# An antibody Fv against the C-terminal domain of maize glutathione S-transferase 1

The binder covered a largely helical surface on the C-terminal domain of glutathione S-transferase 1 from Zea mays. Most of this surface was hydrophobic, with a few polar side chains and accessible backbone groups.

Target sequence: NLEEAAMVDVWIEVEANQYTAALNPILFQVLISPMLGGTTDQKVVDENLEKLKKVLEVYEARLTKCKYLAGDFLSLADLNHVSVTLCLFATPYASVLDAYPHVKAWWSGLMERPSVQKVAALMKPSA

Starting Fv: VH: EVQLVQSGAEVKKPGESLKISCKGSGYTFTKNYMGWVRQMPGKGLEWMGFIDPSDGDTNYAPSFQGQVTISADKSISTAYLQWSSLKASDTAMYYCARQIKYMGRVSIVSWGQGTLVTVSS VL: DIQMTQSPSSLSASVGDRVTITCRASQSISFFLAWYQQKPGKAPKLLIYAAEYLLSGVPSRFSGSGSGTDFTLTISSLQPEDFATYYCQQFDSLPLTFGQGTKVEIK

Backbone model:
């Protein structure tokens, strides 16, 4: 229905503009920059970890009310987190999720789904 | 330091075969893909495809599928681009390119110096 | 296949000018775009990874922005060594595709 579609669109935008926007600088500094001959800028990592924690606070509150981000149904809003969050687990900073039990449970639940497991197997980083 | 060193320039006639090479060093050869990019004289860049040196699996751009063969010998950290029968239209600069996998995507991050292939009668 | 359209195809500029090059994708590619610089007779060189991340050793006068379908490369104050051809490339899906290039020439 239109209300559910609108909510999915909202959380797709939150994923792109808040979650991934905070996480990408961390992933670039830790995973990509060294592969390109650069070094990790820890200040950029630390600043964006703080931004990510604030985003996770919003996620935690949402996930106490709904099983998934857009509602009590799985949608693209949830699935769009899979690739970037798998990359987070390739860094030392995945423990940031430990402070957010509903976020952590949400992520664990996504990773138990066979369709997500197939995508995850294809997305493992080169190094 | 990552280096991709390509074989030297080639002057060939239509119908001849050719195999050019690219040797990678300064990284684990089998943990990155090796791609090839064509640049025709005065023109832009065209991605041709890549190989995963760990298992030999390849992916070709549609316009190059069946036109060239990409291969690798991981024991000597070398990838190859091969034609069975060259055409004059194959005259171009050919670059090898180191590609890394990130979020299920494959991106070019290093380039070889290029191999000029000239095909004329 | 995702088509990448660069604008302009060429431009003439003076040292010190601000230069803006745009790149448009035929469908959303999120942030999966790279910018390359190529000088005559040389291999391309990666400048900007994932739309906005400047590689180590690339001067800070270069910047990238955009997401989705519209992307911009900016050179804030053009230097003599910046006269080259610039290419965008999407890496969201295979086949990888390049823009047609933008040649930046001395005025």
């Amino acid at each position: 229905n239109l209300e559910e579609a609108a909510m999915v669109d909202v959380w797709i935008e939150v994923e792109a503009n808040q979650y991934t926007a905070a996480l990408n600088p961390i992933l670039f500094q830790v995973l990509i920059s060294p592969m390109l001959g650069g070094t990790t800028d820890q200040k950029v990592v630390d600043e964006n970890l703080e931004k990510l924690k604030k985003v996770l606070e919003v996620y935690e509150a949402r996930l106490t009310k709904c099983k998934y981000l857009a509602g009590d149904f799985l949608s693209l809003a949830d699935l769009n987190h899979v690739s970037v969050t798998l990359c987070l687990f390739a860094t030392p900073y995945a423990s940031v999720l430990d402070a957010y039990p509903h976020v952590k449970a949400w992520w664990s639940g996504l990773m138990e789904r066979p369709s997500v497991q197939k995508v995850a197997a294809l997305m493992k980083p080169s190094a | 330091e990552v280096q991709l060193v390509q074989s030297g320039a080639e002057v060939k006639k239509p119908g001849e075969s050719l195999k050019i090479s690219c040797k990678g060093s300064g990284y684990t050869f089998t943990k990155n893909y090796m791609g090839w990019v064509r640049q025709m004289p005065g023109k832009g860049l065209e991605w041709m495809g890549f190989i995963d040196p760990s298992d030999g699996d390849t992916n070709y751009a549609p316009s190059f599928q069946g036109q060239v063969t990409i291969s690798a010998d991981k024991s000597i950290s070398t990838a190859y681009l091969q034609w069975s029968s060259l055409k004059a239209s194959d005259t171009a600069m050919y670059y090898c390119a180191r590609q890394i996998k990130y979020m299920g995507r494959v991106s070019i991050v290093s380039w070889g110096q290029g191999t000029l292939v000239t095909v004329s009668s | 296949d995702i088509q990448m359209t660069q604008s302009p195809s060429s431009l003439s500029a003076s040292v010190g000018d601000r230069v803006t090059i745009t790149c448009r994708a035929s469908q959303s590619i999120s942030f999966f775009l790279a910018w390359y610089q190529q000088k005559p007779g040389k291999a391309p060189k990666l400048l900007i990874y994932a739309a906005e991340y400047l590689l180590s050793g690339v001067p800070s006068r270069f910047s990238g922005s955009g997401s989705g379908t519209d992307f911009t490369l900016t050179i804030s104050s053009l230097q003599p060594e910046d006269f080259a051809t610039y290419y965008c490339q999407q890496f969201d899906s295979l086949p990888l595709t390049f823009g047609q290039g933008t040649k930046v020439e001395i005025k």

All structures and outcomes here were computed, so even a convincing effect on binding remains an unmeasured prediction. Numbering runs sequentially along each chain, without an antibody scheme. Binder residues are marked heavy or light, and unmarked residues belong to the target.

Initially, the light chain lay against T20, N24, P25, F28, I32 and L36. CDR-H3 reached L27, I32, M35, L36, V84, C87 and the segment around M123. Each mutant was made from and compared with the reference, the best design up to that point.

## CDR-L2 and the middle of CDR-H3

Light Y53I was far inferior to the starting design by the score. The tyrosine in CDR-L2 had spanned N24, P25 and F28, whereas isoleucine reached only F28. A short, branched side chain apparently could not replace the broad face of a ring.

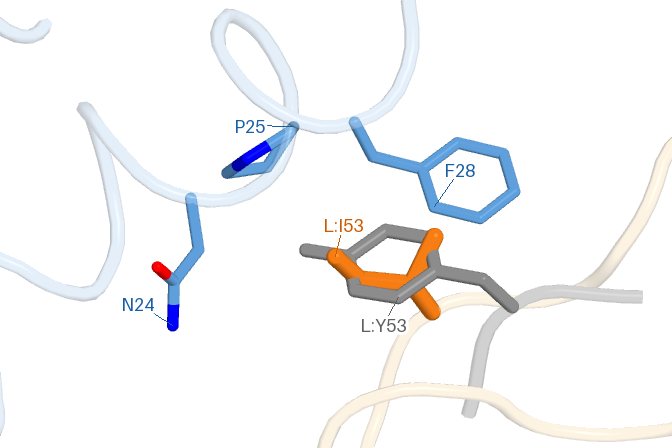
Light Y53I is shown with the old side chain in gray, the new one in orange, and target N24, P25 and F28 in blue. Only one of the repeated predictions is pictured each time, with dashes for its possible hydrogen bonds; the text follows the consensus of the predictions, so the two can differ.

With heavy M103W, the modelled interface deteriorated sharply. Methionine in CDR-H3 had rested against V84, and tryptophan kept that contact while adding T20 and C87. The rigid indole may have fitted poorly despite its greater reach.

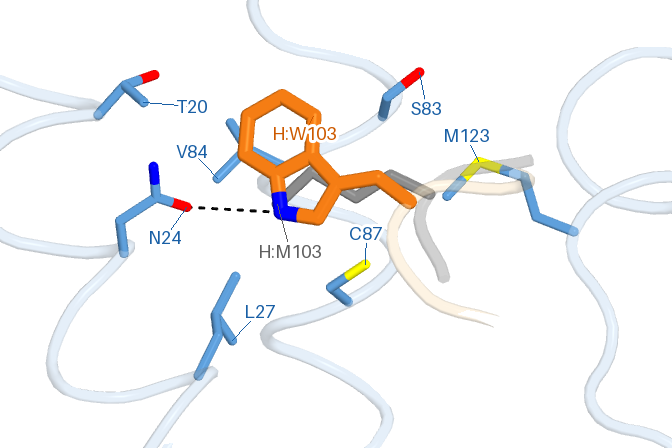
Heavy M103W is shown with target residues including T20, V84 and C87.

Heavy R105H was expected to reduce affinity. This CDR-H3 arginine had only grazed S83, and histidine made no lasting contact with the target. So small a change in contacts did little to explain the result.

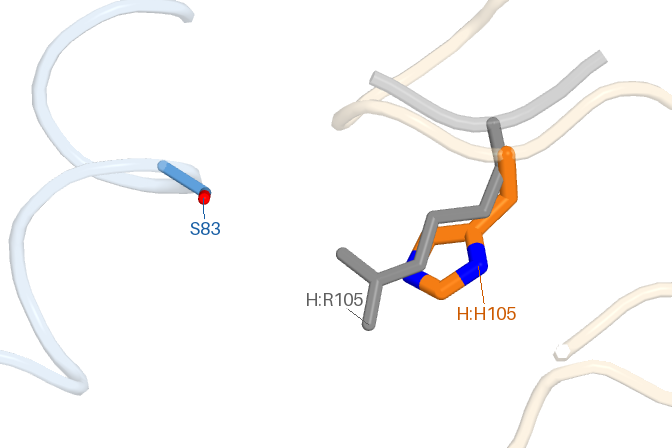
Heavy R105H appears beside target S83.

The predicted effect of heavy Y102E was strongly negative. The CDR-H3 tyrosine had lain against L27, I32 and C87. Glutamate met I32 and M35 instead, and neighboring heavy M103 lost V84. Placing a charge among these nonpolar side chains was probably costly.

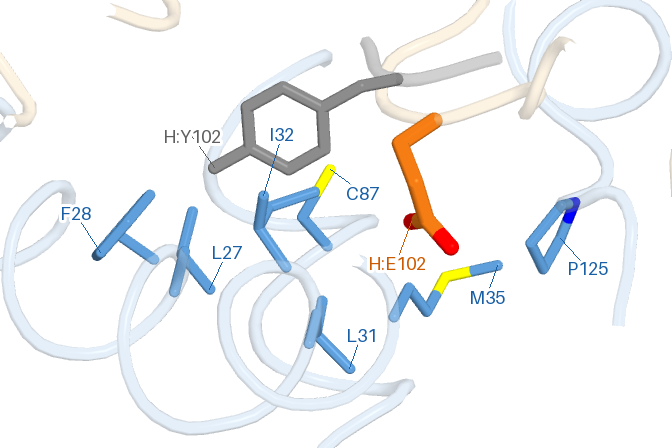
Heavy Y102E is drawn among target residues including L27, I32, M35 and C87.

Light L54W weakened the modelled interaction. Both leucine and tryptophan merely brushed F28 from CDR-L2, so the contacts offered no explanation. The starting design remained the reference.

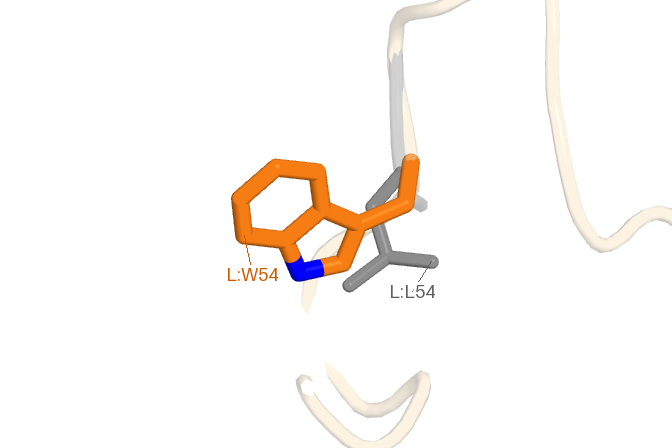
Light L54W is shown with no target residue near enough to draw.

Light Y53F improved the modelled interface and became the reference. Phenylalanine preserved the contacts with N24, P25 and F28, although heavy Y102 lost L27 elsewhere. The ring seemed sufficient for this patch, and removing the hydroxyl may have spared the cost of stripping water from a group that made no hydrogen bond to the target.

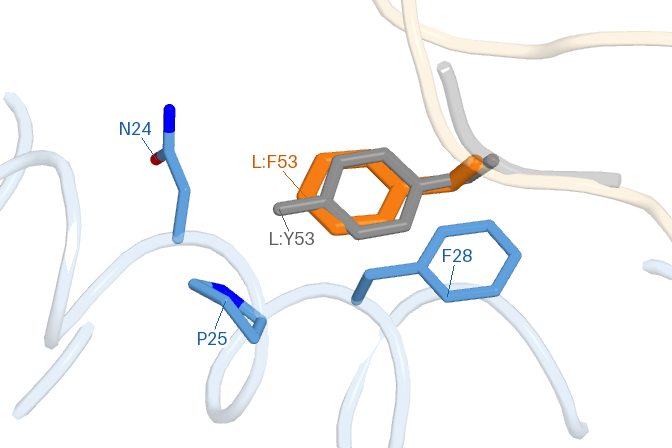
Light Y53F appears with target N24, P25 and F28.

## Around target F28, I32 and V84

Light F53W made the modelled interaction much weaker than in the new reference. Tryptophan retained P25 and F28 but lost N24, while light Y49 gained L36. Aromatic character alone was evidently insufficient, and the shape of the ring probably mattered.

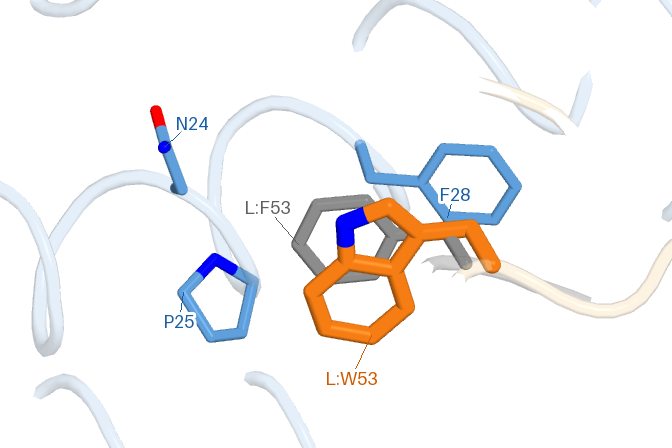
Light F53W is shown beside target N24, P25 and F28.

Heavy M103I was inferior by the score. In this reference, methionine touched V84 and C87, and isoleucine added L27 and S83. Heavy Y102 also regained L27 and formed hydrogen bonds to N24, including its backbone. These gains left the decline unexplained, although branching close to the backbone might have strained the loop.

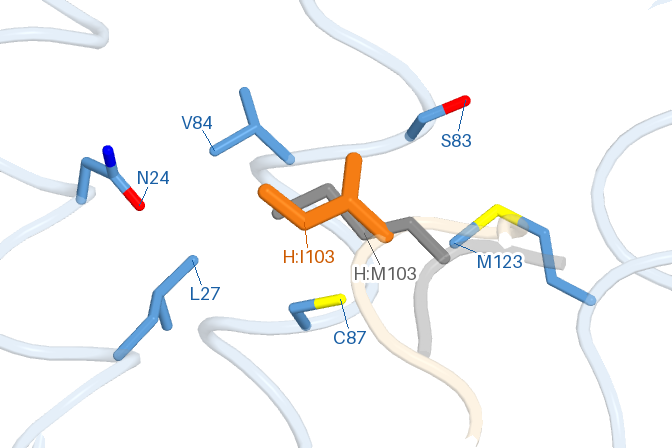
Heavy M103I is drawn with target residues including N24, L27, S83, V84 and C87.

The predicted effect of light Y49W was roughly neutral. Either ring at this framework position lay against F28 and I32, and heavy M103 picked up S83 and M123 in the mutant. The site seemed to tolerate a larger aromatic group without benefiting from it, and the reference kept tyrosine.

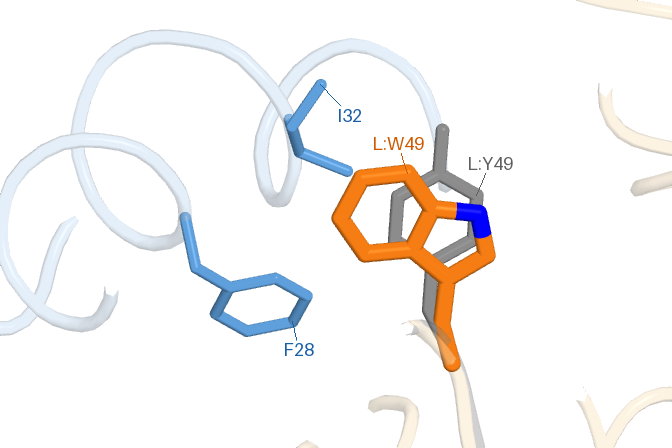
Light Y49W appears next to target F28 and I32.

Heavy Y102M had a negative predicted effect. The reference tyrosine contacted only I32, while methionine reached L31, I32 and C87. A flexible chain may have supported the loop less well than the ring, even though it touched more of the target.

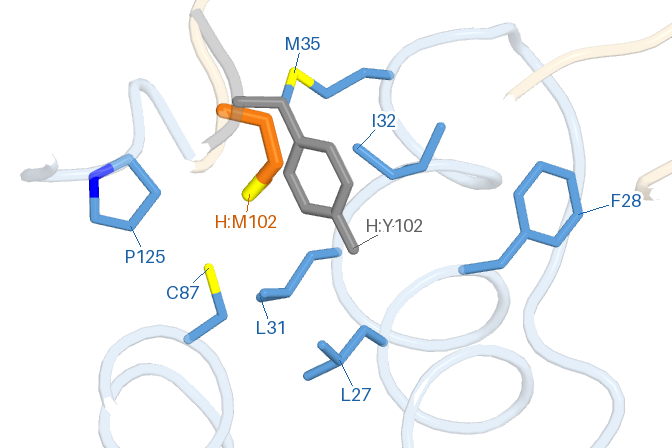
Heavy Y102M is shown with target residues including L31, I32 and C87.

Light F53V was expected to reduce affinity greatly. Valine held on to F28 but gave up N24 and P25, as isoleucine had. This again suggested that a small hydrophobic group could not span the patch.

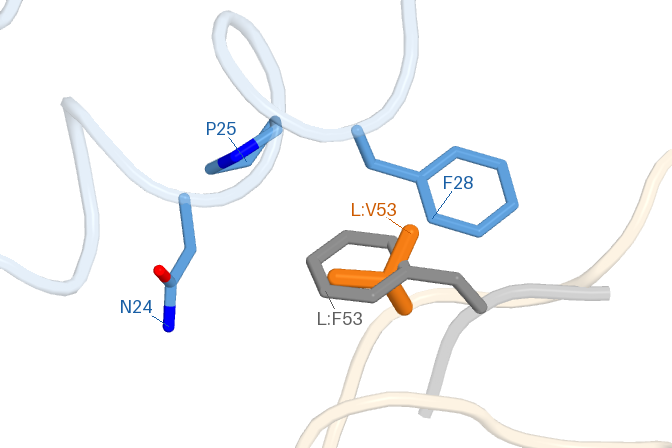
Light F53V is drawn beside target N24, P25 and F28.

The replacement heavy M103F was far inferior by the score. Phenylalanine added L27 and S83 to methionine's contacts with V84 and C87. As with tryptophan and isoleucine, wider contact brought no benefit, perhaps because the stiffer side chain was harder to accommodate.

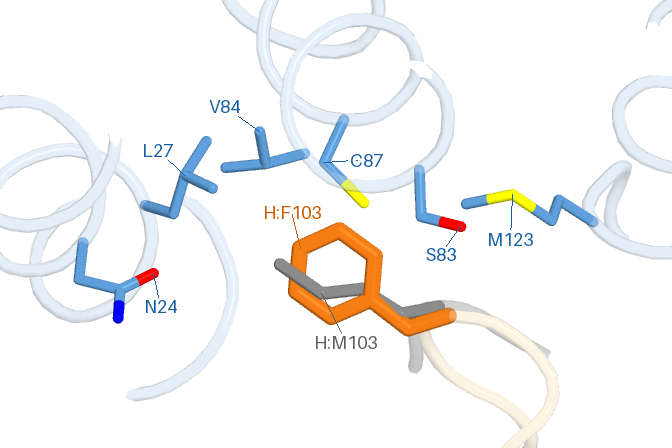
Heavy M103F appears among target residues including L27, S83, V84 and C87.

The modelled interaction got weaker with heavy Y102V. Valine touched I32 as tyrosine had, while heavy M103 gained M123 and light L46 gained L36. No lost contact accounted for the outcome, though valine offered less surface to bury.

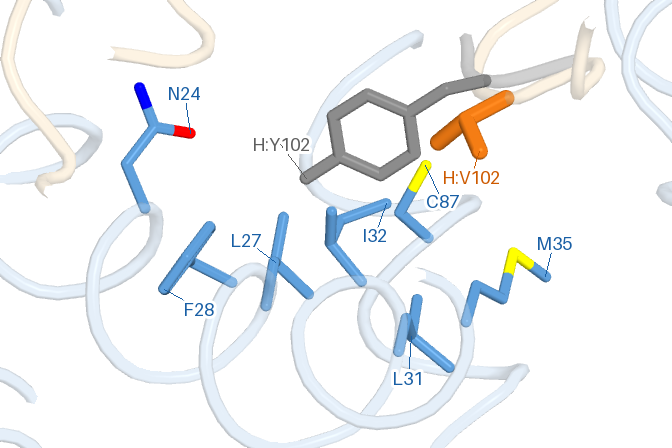
Heavy Y102V is shown with target I32 and neighbors including L27, F28 and L31.

Heavy Y102P caused a large deterioration of the modelled interface. Proline also kept I32, but heavy M103 lost V84, as it had in the glutamate mutant. Proline restricts the backbone and may have displaced the adjoining part of CDR-H3.

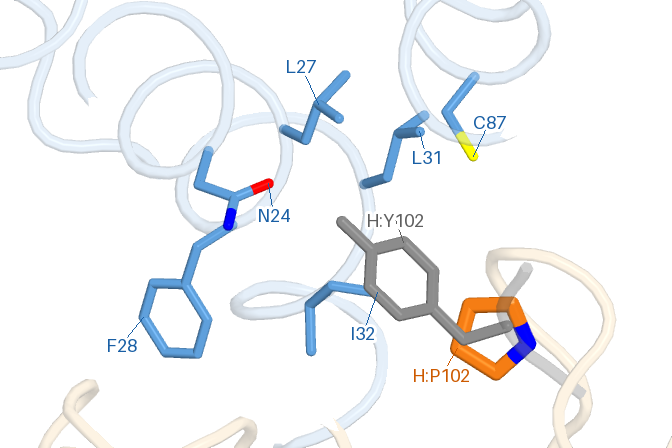
Heavy Y102P is drawn with target residues including L27, I32 and C87.

## The surroundings of target N24

For light F31R, the predicted effect was negative. Phenylalanine in CDR-L1 had leaned on N24, whereas arginine only skimmed A16, T20 and N24. Heavy K101 gained a backbone hydrogen bond to S126 and heavy M103 reached S83, but these apparently did not make up for the lost ring.

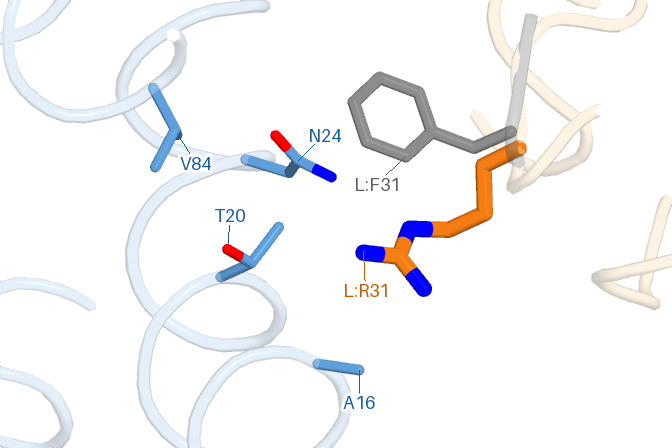
Light F31R appears with target A16, T20, N24 and V84.

With light F53R, the modelled interaction became far weaker. Arginine kept P25 and F28 but lost N24, while light F31 gained T20. Every unfavorable replacement at light position 53 had lost N24, which suggested that covering the whole patch mattered. The reference still carried light Y53F alone.

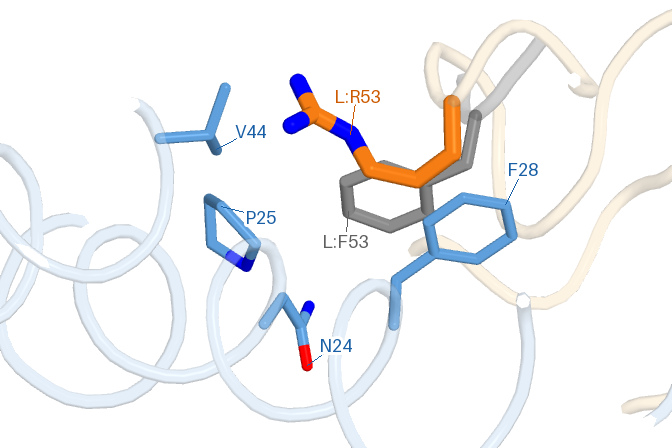
Light F53R is shown with target N24, P25, F28 and V44.

Heavy M103Y was expected to enhance affinity and became the reference. Tyrosine kept methionine's contacts with V84 and C87, added L27 and S83, and formed a hydrogen bond to N24. Heavy Y102 regained L27, and light L46 regained L36. Phenylalanine had made the same packing contacts on the same background and fared far worse, so the hydroxyl distinguished the two. Its bond to N24 plausibly anchored the ring in a favorable position.

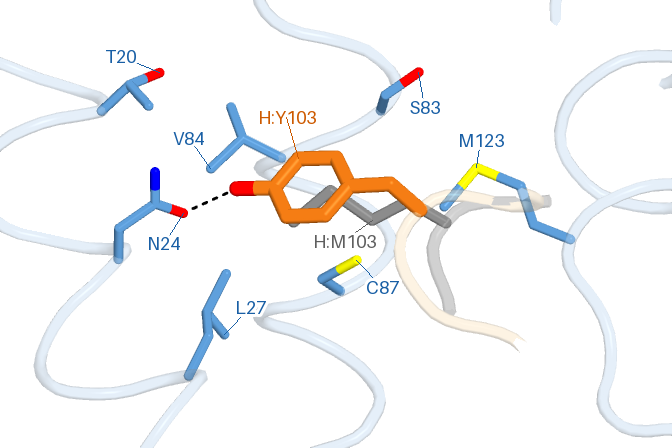
Heavy M103Y is drawn among target residues including N24, L27, S83, V84 and C87.

## The interface as a whole

The best design combined light Y53F with heavy M103Y. It was far superior to the start by the score, and its interface was predicted with confidence.

Final Fv: VH: EVQLVQSGAEVKKPGESLKISCKGSGYTFTKNYMGWVRQMPGKGLEWMGFIDPSDGDTNYAPSFQGQVTISADKSISTAYLQWSSLKASDTAMYYCARQIKYYGRVSIVSWGQGTLVTVSS VL: DIQMTQSPSSLSASVGDRVTITCRASQSISFFLAWYQQKPGKAPKLLIYAAEFLLSGVPSRFSGSGSGTDFTLTISSLQPEDFATYYCQQFDSLPLTFGQGTKVEIK

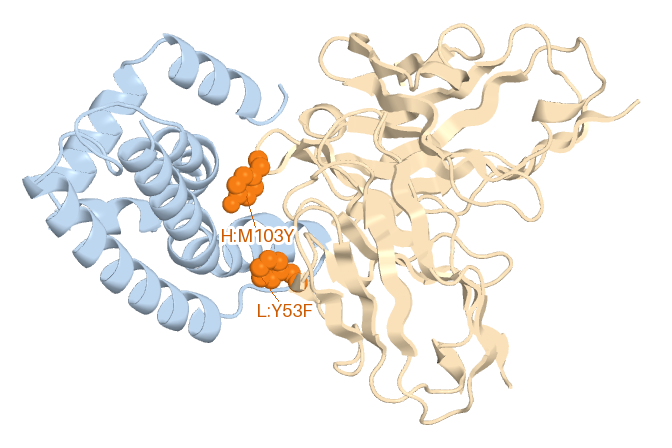
The final complex is shown with the target in pale blue, the binder in pale orange, and the side chains that differ from the start as orange spheres.

The predictions favored a hydrophobic interface secured by well-placed hydrogen bonds. Heavy R98 and heavy K101 bonded to the backbones of M35 and L122, respectively. Heavy I100 covered M35, while heavy V109, light L46 and light L55 gathered around L36. None of these positions was varied, so their preferences remained untested.

Among the varied positions, the predictions favored phenylalanine at light 53, across N24, P25 and F28, and tyrosine at heavy 103, with its ring near V84 and C87 and its hydroxyl at N24. They also favored keeping heavy Y102 and light F31, along with the peripheral heavy R105 and light L54, while light 49 accepted tyrosine or tryptophan. They disfavored exchanging the contacting rings for charged or aliphatic side chains, placing proline at heavy 102, enlarging light 53 to tryptophan, and adding bulk at heavy 103 without that residue's hydrogen bond to N24.